The starting design is a nanobody that lies against helices of its target, an ATP-cone domain-containing protein, mainly through CDR2 and CDR3.

Target: MPKTVIKKDGRKEPFIKEKIVVSAVKSGASVEVARDIAEKIEEHPKDEIKTLWIRKQVSDELKLHNPDWLKRWYSYDKNVKRLHKYGY

Starting design: QVQLVETGGGSVQAGDSLTLSCAASERISDDYNMGWYRQVPGKEREPVAALWWVTGRANYADSVEGRFTISRDNAKNTMYLRMSSLKPEDTAVYYCAAKDLGSDDPDYRYWGQGTQVTVSS

A model of the two together, with the target as the first chain:
């Protein structure tokens, strides 16, 4: 199970699955789908995972369910990350 | 580089079942996701199902959920797509694909040649 997230610049922070849930819901996913995505990522056997890995898995899951959710994900990620971070 | 080969395509009637196979040329590591895509001529390739190789967890497009099942056999380096209750709109070329999650920009970079599935009314 992941314990640590490795950021793009190499910094390490705790893995918090609720960051995934919030990001997916803001992209348009139902809470149920968002929690399912977060649980799948939480079940990954490695202790350390990269932020970029998480972001790609979430985007792929959103696209599989509804391509419009993916469009909102990219818009949210671009705009919110520029101002401050809410997720990974 | 991993190479992927799809087999199992063919022509069937609506309501029938068909199983596709995707054989990988080398062992798939825990840092991979695998998936099935399909393409109708003149349209973009669309995702059908994805398999998280390390956990064995599967996800499906809404249009196929409940009808299609993705699975794996680690010993054979093979992924499967069992398609049941097939409909004419499932007619497409089906591709298997692999994504190396360890890359800086992980995307589906390895693709098979495709296998035709045709579903008649």
């Amino acid at each position: 199970m992941p314990k640590t997230v490795i950021k793009k610049d190499g910094r390490k922070e705790p893995f918090i699955k609720e960051k995934i849930v919030v990001s997916a819901v803001k992209s348009g996913a139902s809470v149920e789908v968002a929690r399912d995505i977060a649980e799948k990522i939480e079940e990954h056997p490695k202790d350390e995972i990269k932020t970029l890995w998480i972001r790609k898995q979430v985007s792929d899951e959103l696209k599989l369910h509804n391509p419009d959710w993916l469009k909102r994900w990219y818009s949210y990620d671009k705009n919110v990350k520029r101002l401050h971070k809410y997720g990974y | 580089q991993v190479q992927l080969v799809e087999t199992g395509g063919g022509s069937v009637q609506a309501g029938d079942s068909l199983t596709l196979s995707c054989a990988a040329s080398e062992r798939i590591s825990d840092d991979y996701n695998m998936g099935w895509y399909r393409q109708v001529p003149g349209k973009e390739r669309e995702p059908v199902a994805a398999l998280w190789w390390v956990t064995g967890r599967a996800n499906y497009a809404d249009s196929v959920e409940g009808r299609f099942t993705i699975s794996r056999d680690n010993a054979k380096n093979t992924m499967y797509l069992r398609m049941s209750s097939l409909k004419p709109e499932d007619t497409a070329v089906y591709y298997c694909a692999a994504k190396d999650l360890g890359s800086d920009d992980p995307d589906y970079r390895y693709w098979g040649q495709g296998t035709q599935v045709t579903v008649s009314s």

Every structure and binding outcome here is computed rather than measured. Numbering runs sequentially along each chain, without an antibody scheme.

In CDR2, binder W52 nestles among target K40, I41, W53 and Q57, while binder R57 pairs with target E43. In CDR3, K99 and D107 form salt bridges to target D60 and K56, respectively. Each variant mutates the working design, the best binder so far, and is kept only if predicted to improve on it.

## N33S+L101I

N33 in CDR1 hydrogen-bonds to target Q57, and L101 in CDR3 rests on target W53 and Q57. When N33S+L101I is introduced, predicted binding weakens, and no reliable pose emerges. Serine may fall short of Q57, or branched isoleucine may fit poorly.

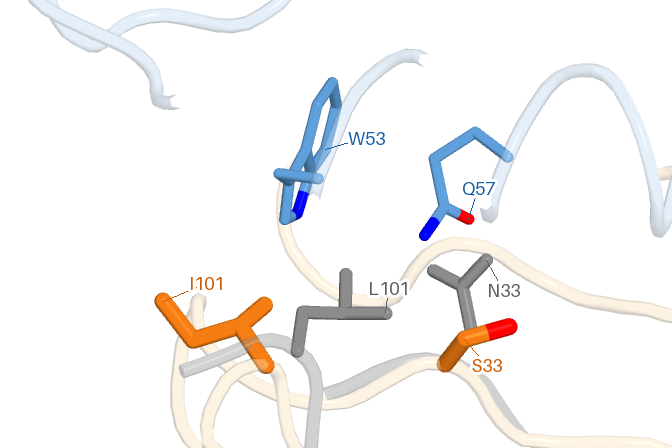
N33S+L101I near target W53 and Q57, with old side chains gray, new ones orange and target residues blue. The close-ups each come from a single predicted structure, whose polar contacts are dashed; only those that persist from model to model count as bonds in the text.

## N33T+P106E

N33 bonds to target Q57, while P106 in CDR3 grazes target K56. As a result of N33T+P106E, computed affinity decreases. The pose is uncertain, but losing the asparagine amide is again a possible cause.

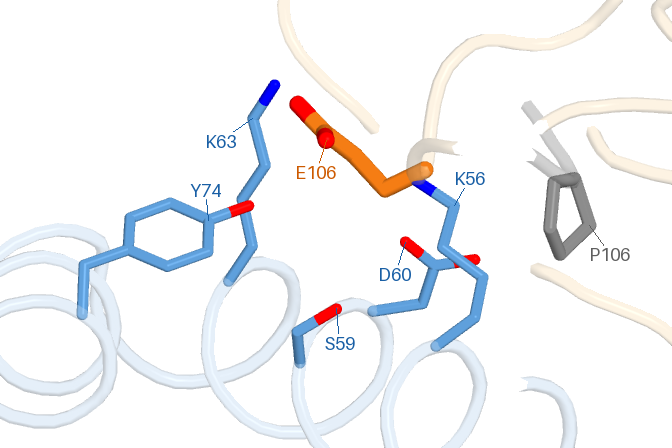
P106E near target K56, D60 and Y74.

## W52Q

W52 spreads its ring across target K40, I41, W53 and Q57. W52Q yields a looser predicted binder with no dependable placement. Glutamine probably cannot replace that broad packing surface.

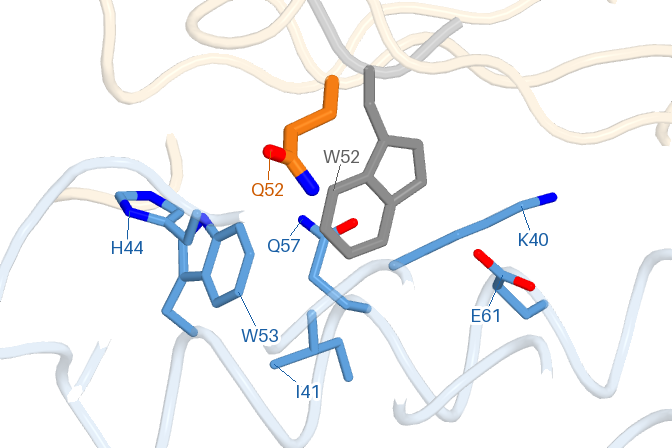
W52Q among target K40, I41, W53 and Q57.

## L101K

L101 lies against target W53 and Q57. The L101K variant is predicted to bind less avidly than the working design. Its contacts are unresolved, but a charge may be costly where leucine covered an aromatic ring.

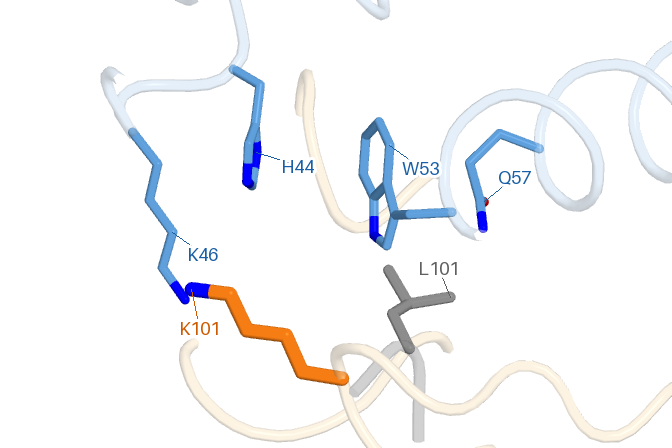
L101K beside target K46, W53 and Q57.

## T55D+D104W+P106D

T55 in CDR2 brushes target E43, H44 and P45; in CDR3, D104 and P106 skim target L52 and K56. With these mutations applied, binding is expected to be reduced. The model settles on no pose, leaving the cause open.

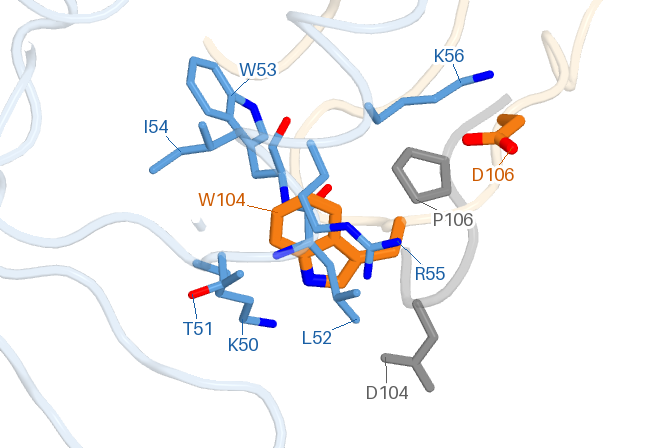
D104W+P106D near target L52, R55 and K56.

## V54D+K99L+P106E

V54 in CDR2 contacts target H44 and P45, K99 lies along target K56 and pairs with D60, and P106 grazes K56. V54D+K99L+P106E is likely a setback. No trustworthy pose results, but leucine cannot keep the salt bridge, and aspartate may suit valine's niche poorly.

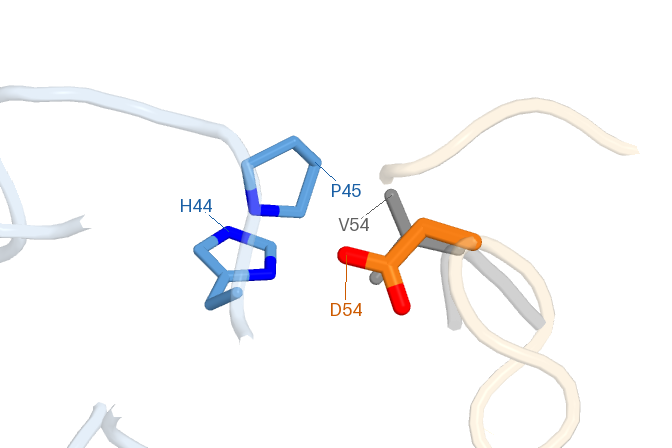
V54D beside target H44 and P45.

## T55S+P106D

T55 has only glancing contact with target E43, H44 and P45, as P106 does with target K56. When T55S+P106D is introduced, modelled binding weakens and the pose becomes uncertain. Such light contacts do not explain the loss.

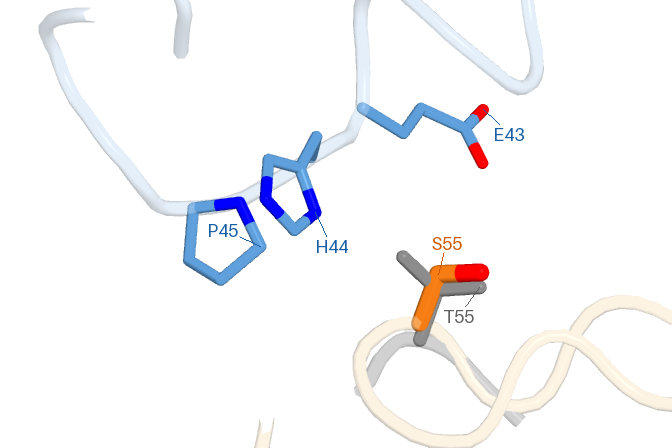
T55S beside target E43, H44 and P45.

## T55Q+L101F

T55 borders target E43, H44 and P45, and L101 covers target W53 and Q57. As a result of T55Q+L101F, predicted affinity falls. Either larger side chain might crowd the interface, though there is no firm pose to check.

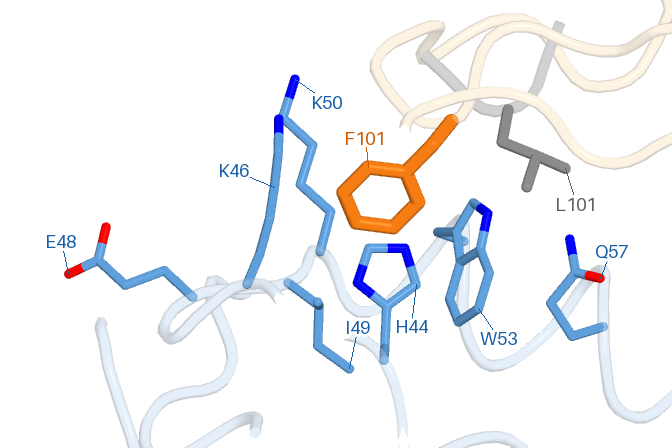
L101F near target W53 and Q57.

## D31R+L101P

D31 in CDR1 pairs with target K46, and L101 meets target W53 and Q57. D31R+L101P is predicted to yield a looser binder, without a clear placement. Arginine could repel K46, and proline could distort CDR3.

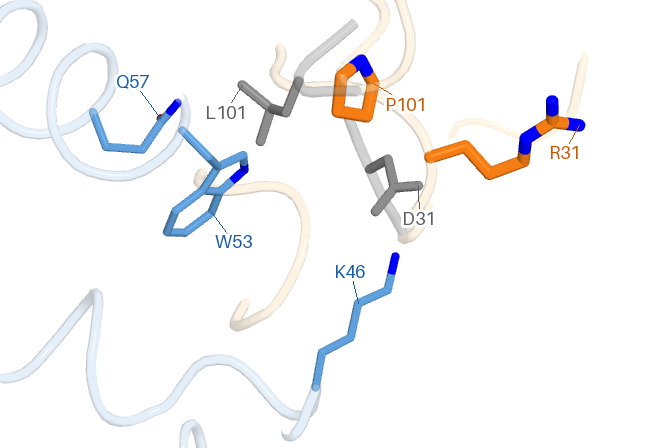
D31R+L101P near target K46, W53 and Q57.

## P106I

P106 scarcely reaches target K56. The P106I variant is predicted to bind more avidly, and becomes the working design. Isoleucine packs against target K56 and Y74. Binder S103 and the D100 backbone gain hydrogen bonds to K56, and binder V54 reaches target W53. Added nonpolar surface and release from proline's constraint may both help the loop settle.

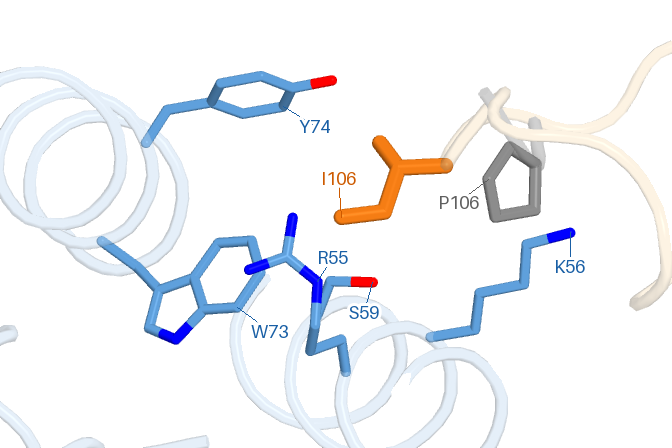
P106I near target K56 and Y74.

## L101Y+I106D

L101 now contacts target W53 and K56, bonding to the latter through its backbone; I106 rests on target K56 and Y74. With L101Y+I106D applied, modelled binding is reduced. The pose is unreliable, but tyrosine may be too bulky, and aspartate probably forfeits isoleucine's packing.

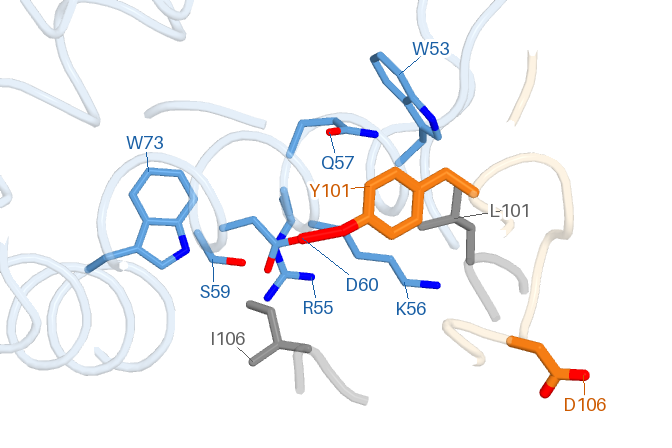
L101Y+I106D near target W53, R55 and K56.

## N33Y+T55Y

N33 bonds to target Q57, and T55 brushes target E43 and H44. N33Y+T55Y is likely a large setback, with no convincing pose. The two rings may simply lack room.

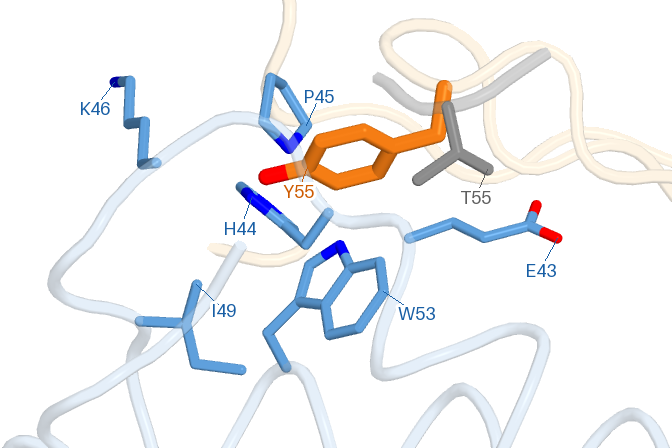
T55Y near target E43, H44 and P45.

## D104N

In the working design, D104 forms a salt bridge with target K8. When D104N is introduced, predicted binding weakens. Asparagine finds no lasting partner, binder V54 leaves target W53, and binder S103 loses its bond to target K56. Since size hardly changes, the charge probably helped position this loop.

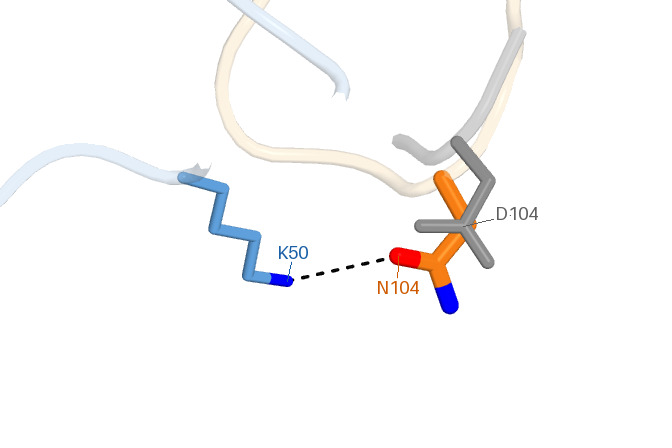
D104N near target K50.

## T55V+N59F

T55 skims target E43 and H44, while N59 in CDR2 hydrogen-bonds to target K40 and E61 and leans on the latter. As a result of T55V+N59F, computed affinity decreases. Placement is doubtful, but phenylalanine's inability to make those bonds is a plausible cause.

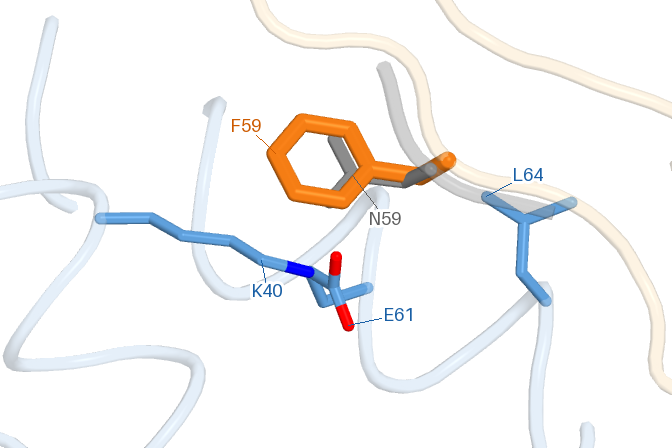
N59F beside target K40, E61 and L64.

## N59S+I106E

N59 bonds to target K40 and E61, and I106 lies against target K56 and Y74. N59S+I106E yields a tighter predicted binder, and both mutations carry forward. Serine keeps both bonds, while glutamate lies along target L52 and forms a salt bridge with target R55.

Binder W52 switches its hydrogen bond from target Q57 to E61, and binder R57 gains a bridge to target D36, although the V54 and S103 contacts gained with P106I disappear. The new charge pairs may outweigh these losses. Glutamate at 106 appeared earlier in variants predicted to be weaker, so its companions probably matter.

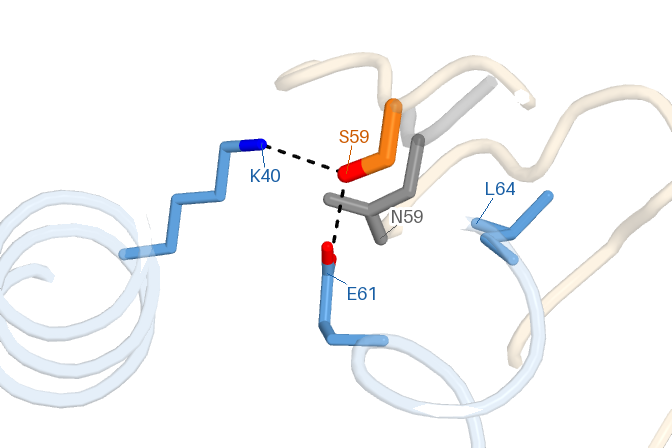
N59S beside target K40, E61 and L64.

## W52Y+S59N+E106P

W52 contacts target K40, I41, W53, Q57 and E61; S59 bonds to K40 and E61; E106 engages target L52 and R55. This variant is expected to bind far less avidly than the working design, and has no reliable pose. It probably suffers both from undoing earlier gains and from shrinking the central ring.

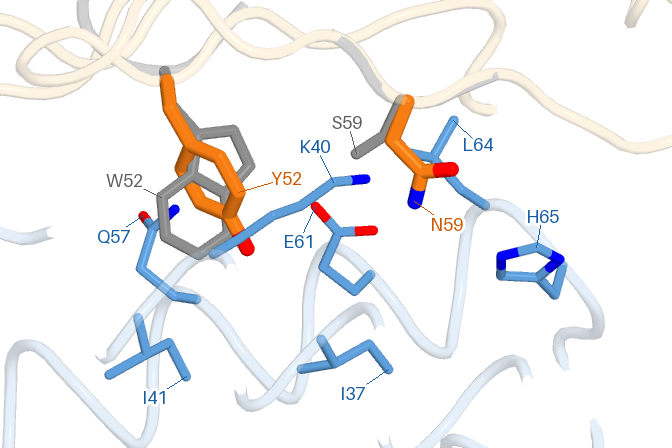
W52Y+S59N among target K40, I41, Q57 and E61.

## G102A+S103G+D105K

In CDR3, G102 grazes target K50, while the backbones of S103 and D105 bond to target K56. With G102A+S103G+D105K applied, predicted binding is enhanced, and all three mutations are kept. Both backbone bonds persist, and A102 only brushes K56. The contacts do not explain the gain; loop shape or charge may contribute.

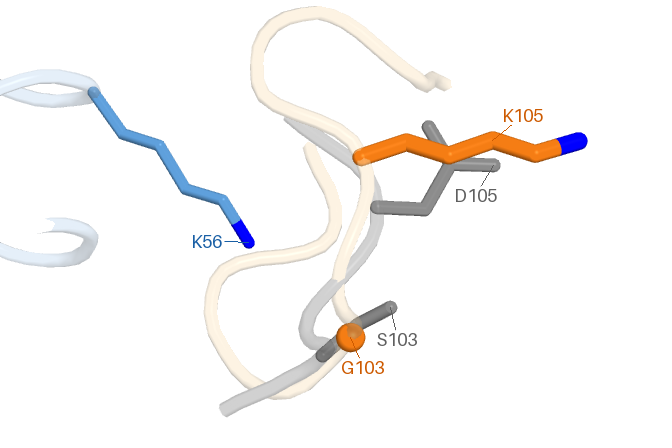
S103G+D105K around target K56.

## D104Y+K105D+E106I

D104 now skims target L52, the K105 backbone bonds to target K56, and E106 engages target L52 and R55. D104Y+K105D+E106I is likely a major setback. The binder shifts: Y104 grazes target E48 and K50, the D105 backbone bonds to target W53, and I106 rests on K56. Despite some new contacts, the R55 bridge is gone, as are the bonds from binder N33 and W52 to target Q57 and E61. Disturbing CDR3 seems to unsettle the other loops.

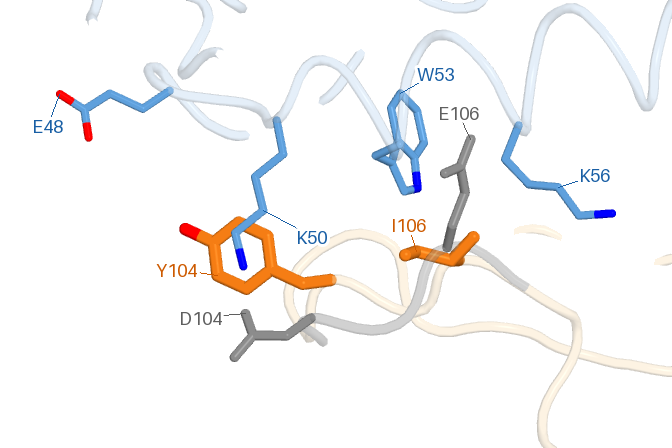
D104Y+E106I near target E48, K50, W53 and K56.

## What the target favors

The best design carries N59S+G102A+S103G+D105K+P106E relative to the start. It is predicted to bind far better, with moderate confidence in its interface.

Final design: QVQLVETGGGSVQAGDSLTLSCAASERISDDYNMGWYRQVPGKEREPVAALWWVTGRASYADSVEGRFTISRDNAKNTMYLRMSSLKPEDTAVYYCAAKDLAGDKEDYRYWGQGTQVTVSS

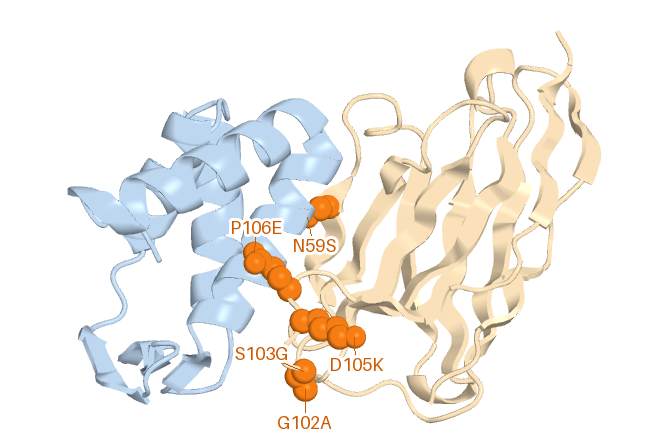
The final complex, with the target pale blue, the binder pale orange and mutated side chains as orange spheres.

The predictions favor tryptophan at binder position 52, against target K40, I41, Q57 and E61, and leucine at 101, against target W53 and K56. Around these, they favor small hydrogen-bonding side chains: N33 for target Q57, and S59 for target K40 and E61. Complementary charges pair binder R57 with target D36 and E43, binder K99 and R109 with target D60, and binder E106 with target R55. The CDR3 backbone holds target K56 through positions 100, 101, 103 and 105.

The clearest things to avoid are W52Q, L101K and, in the loop where it was tried, D104N. Every variant altering N33 or T55, or placing aspartate at 106, also fares worse in prediction, but those mutations always came with others, so their individual costs remain uncertain.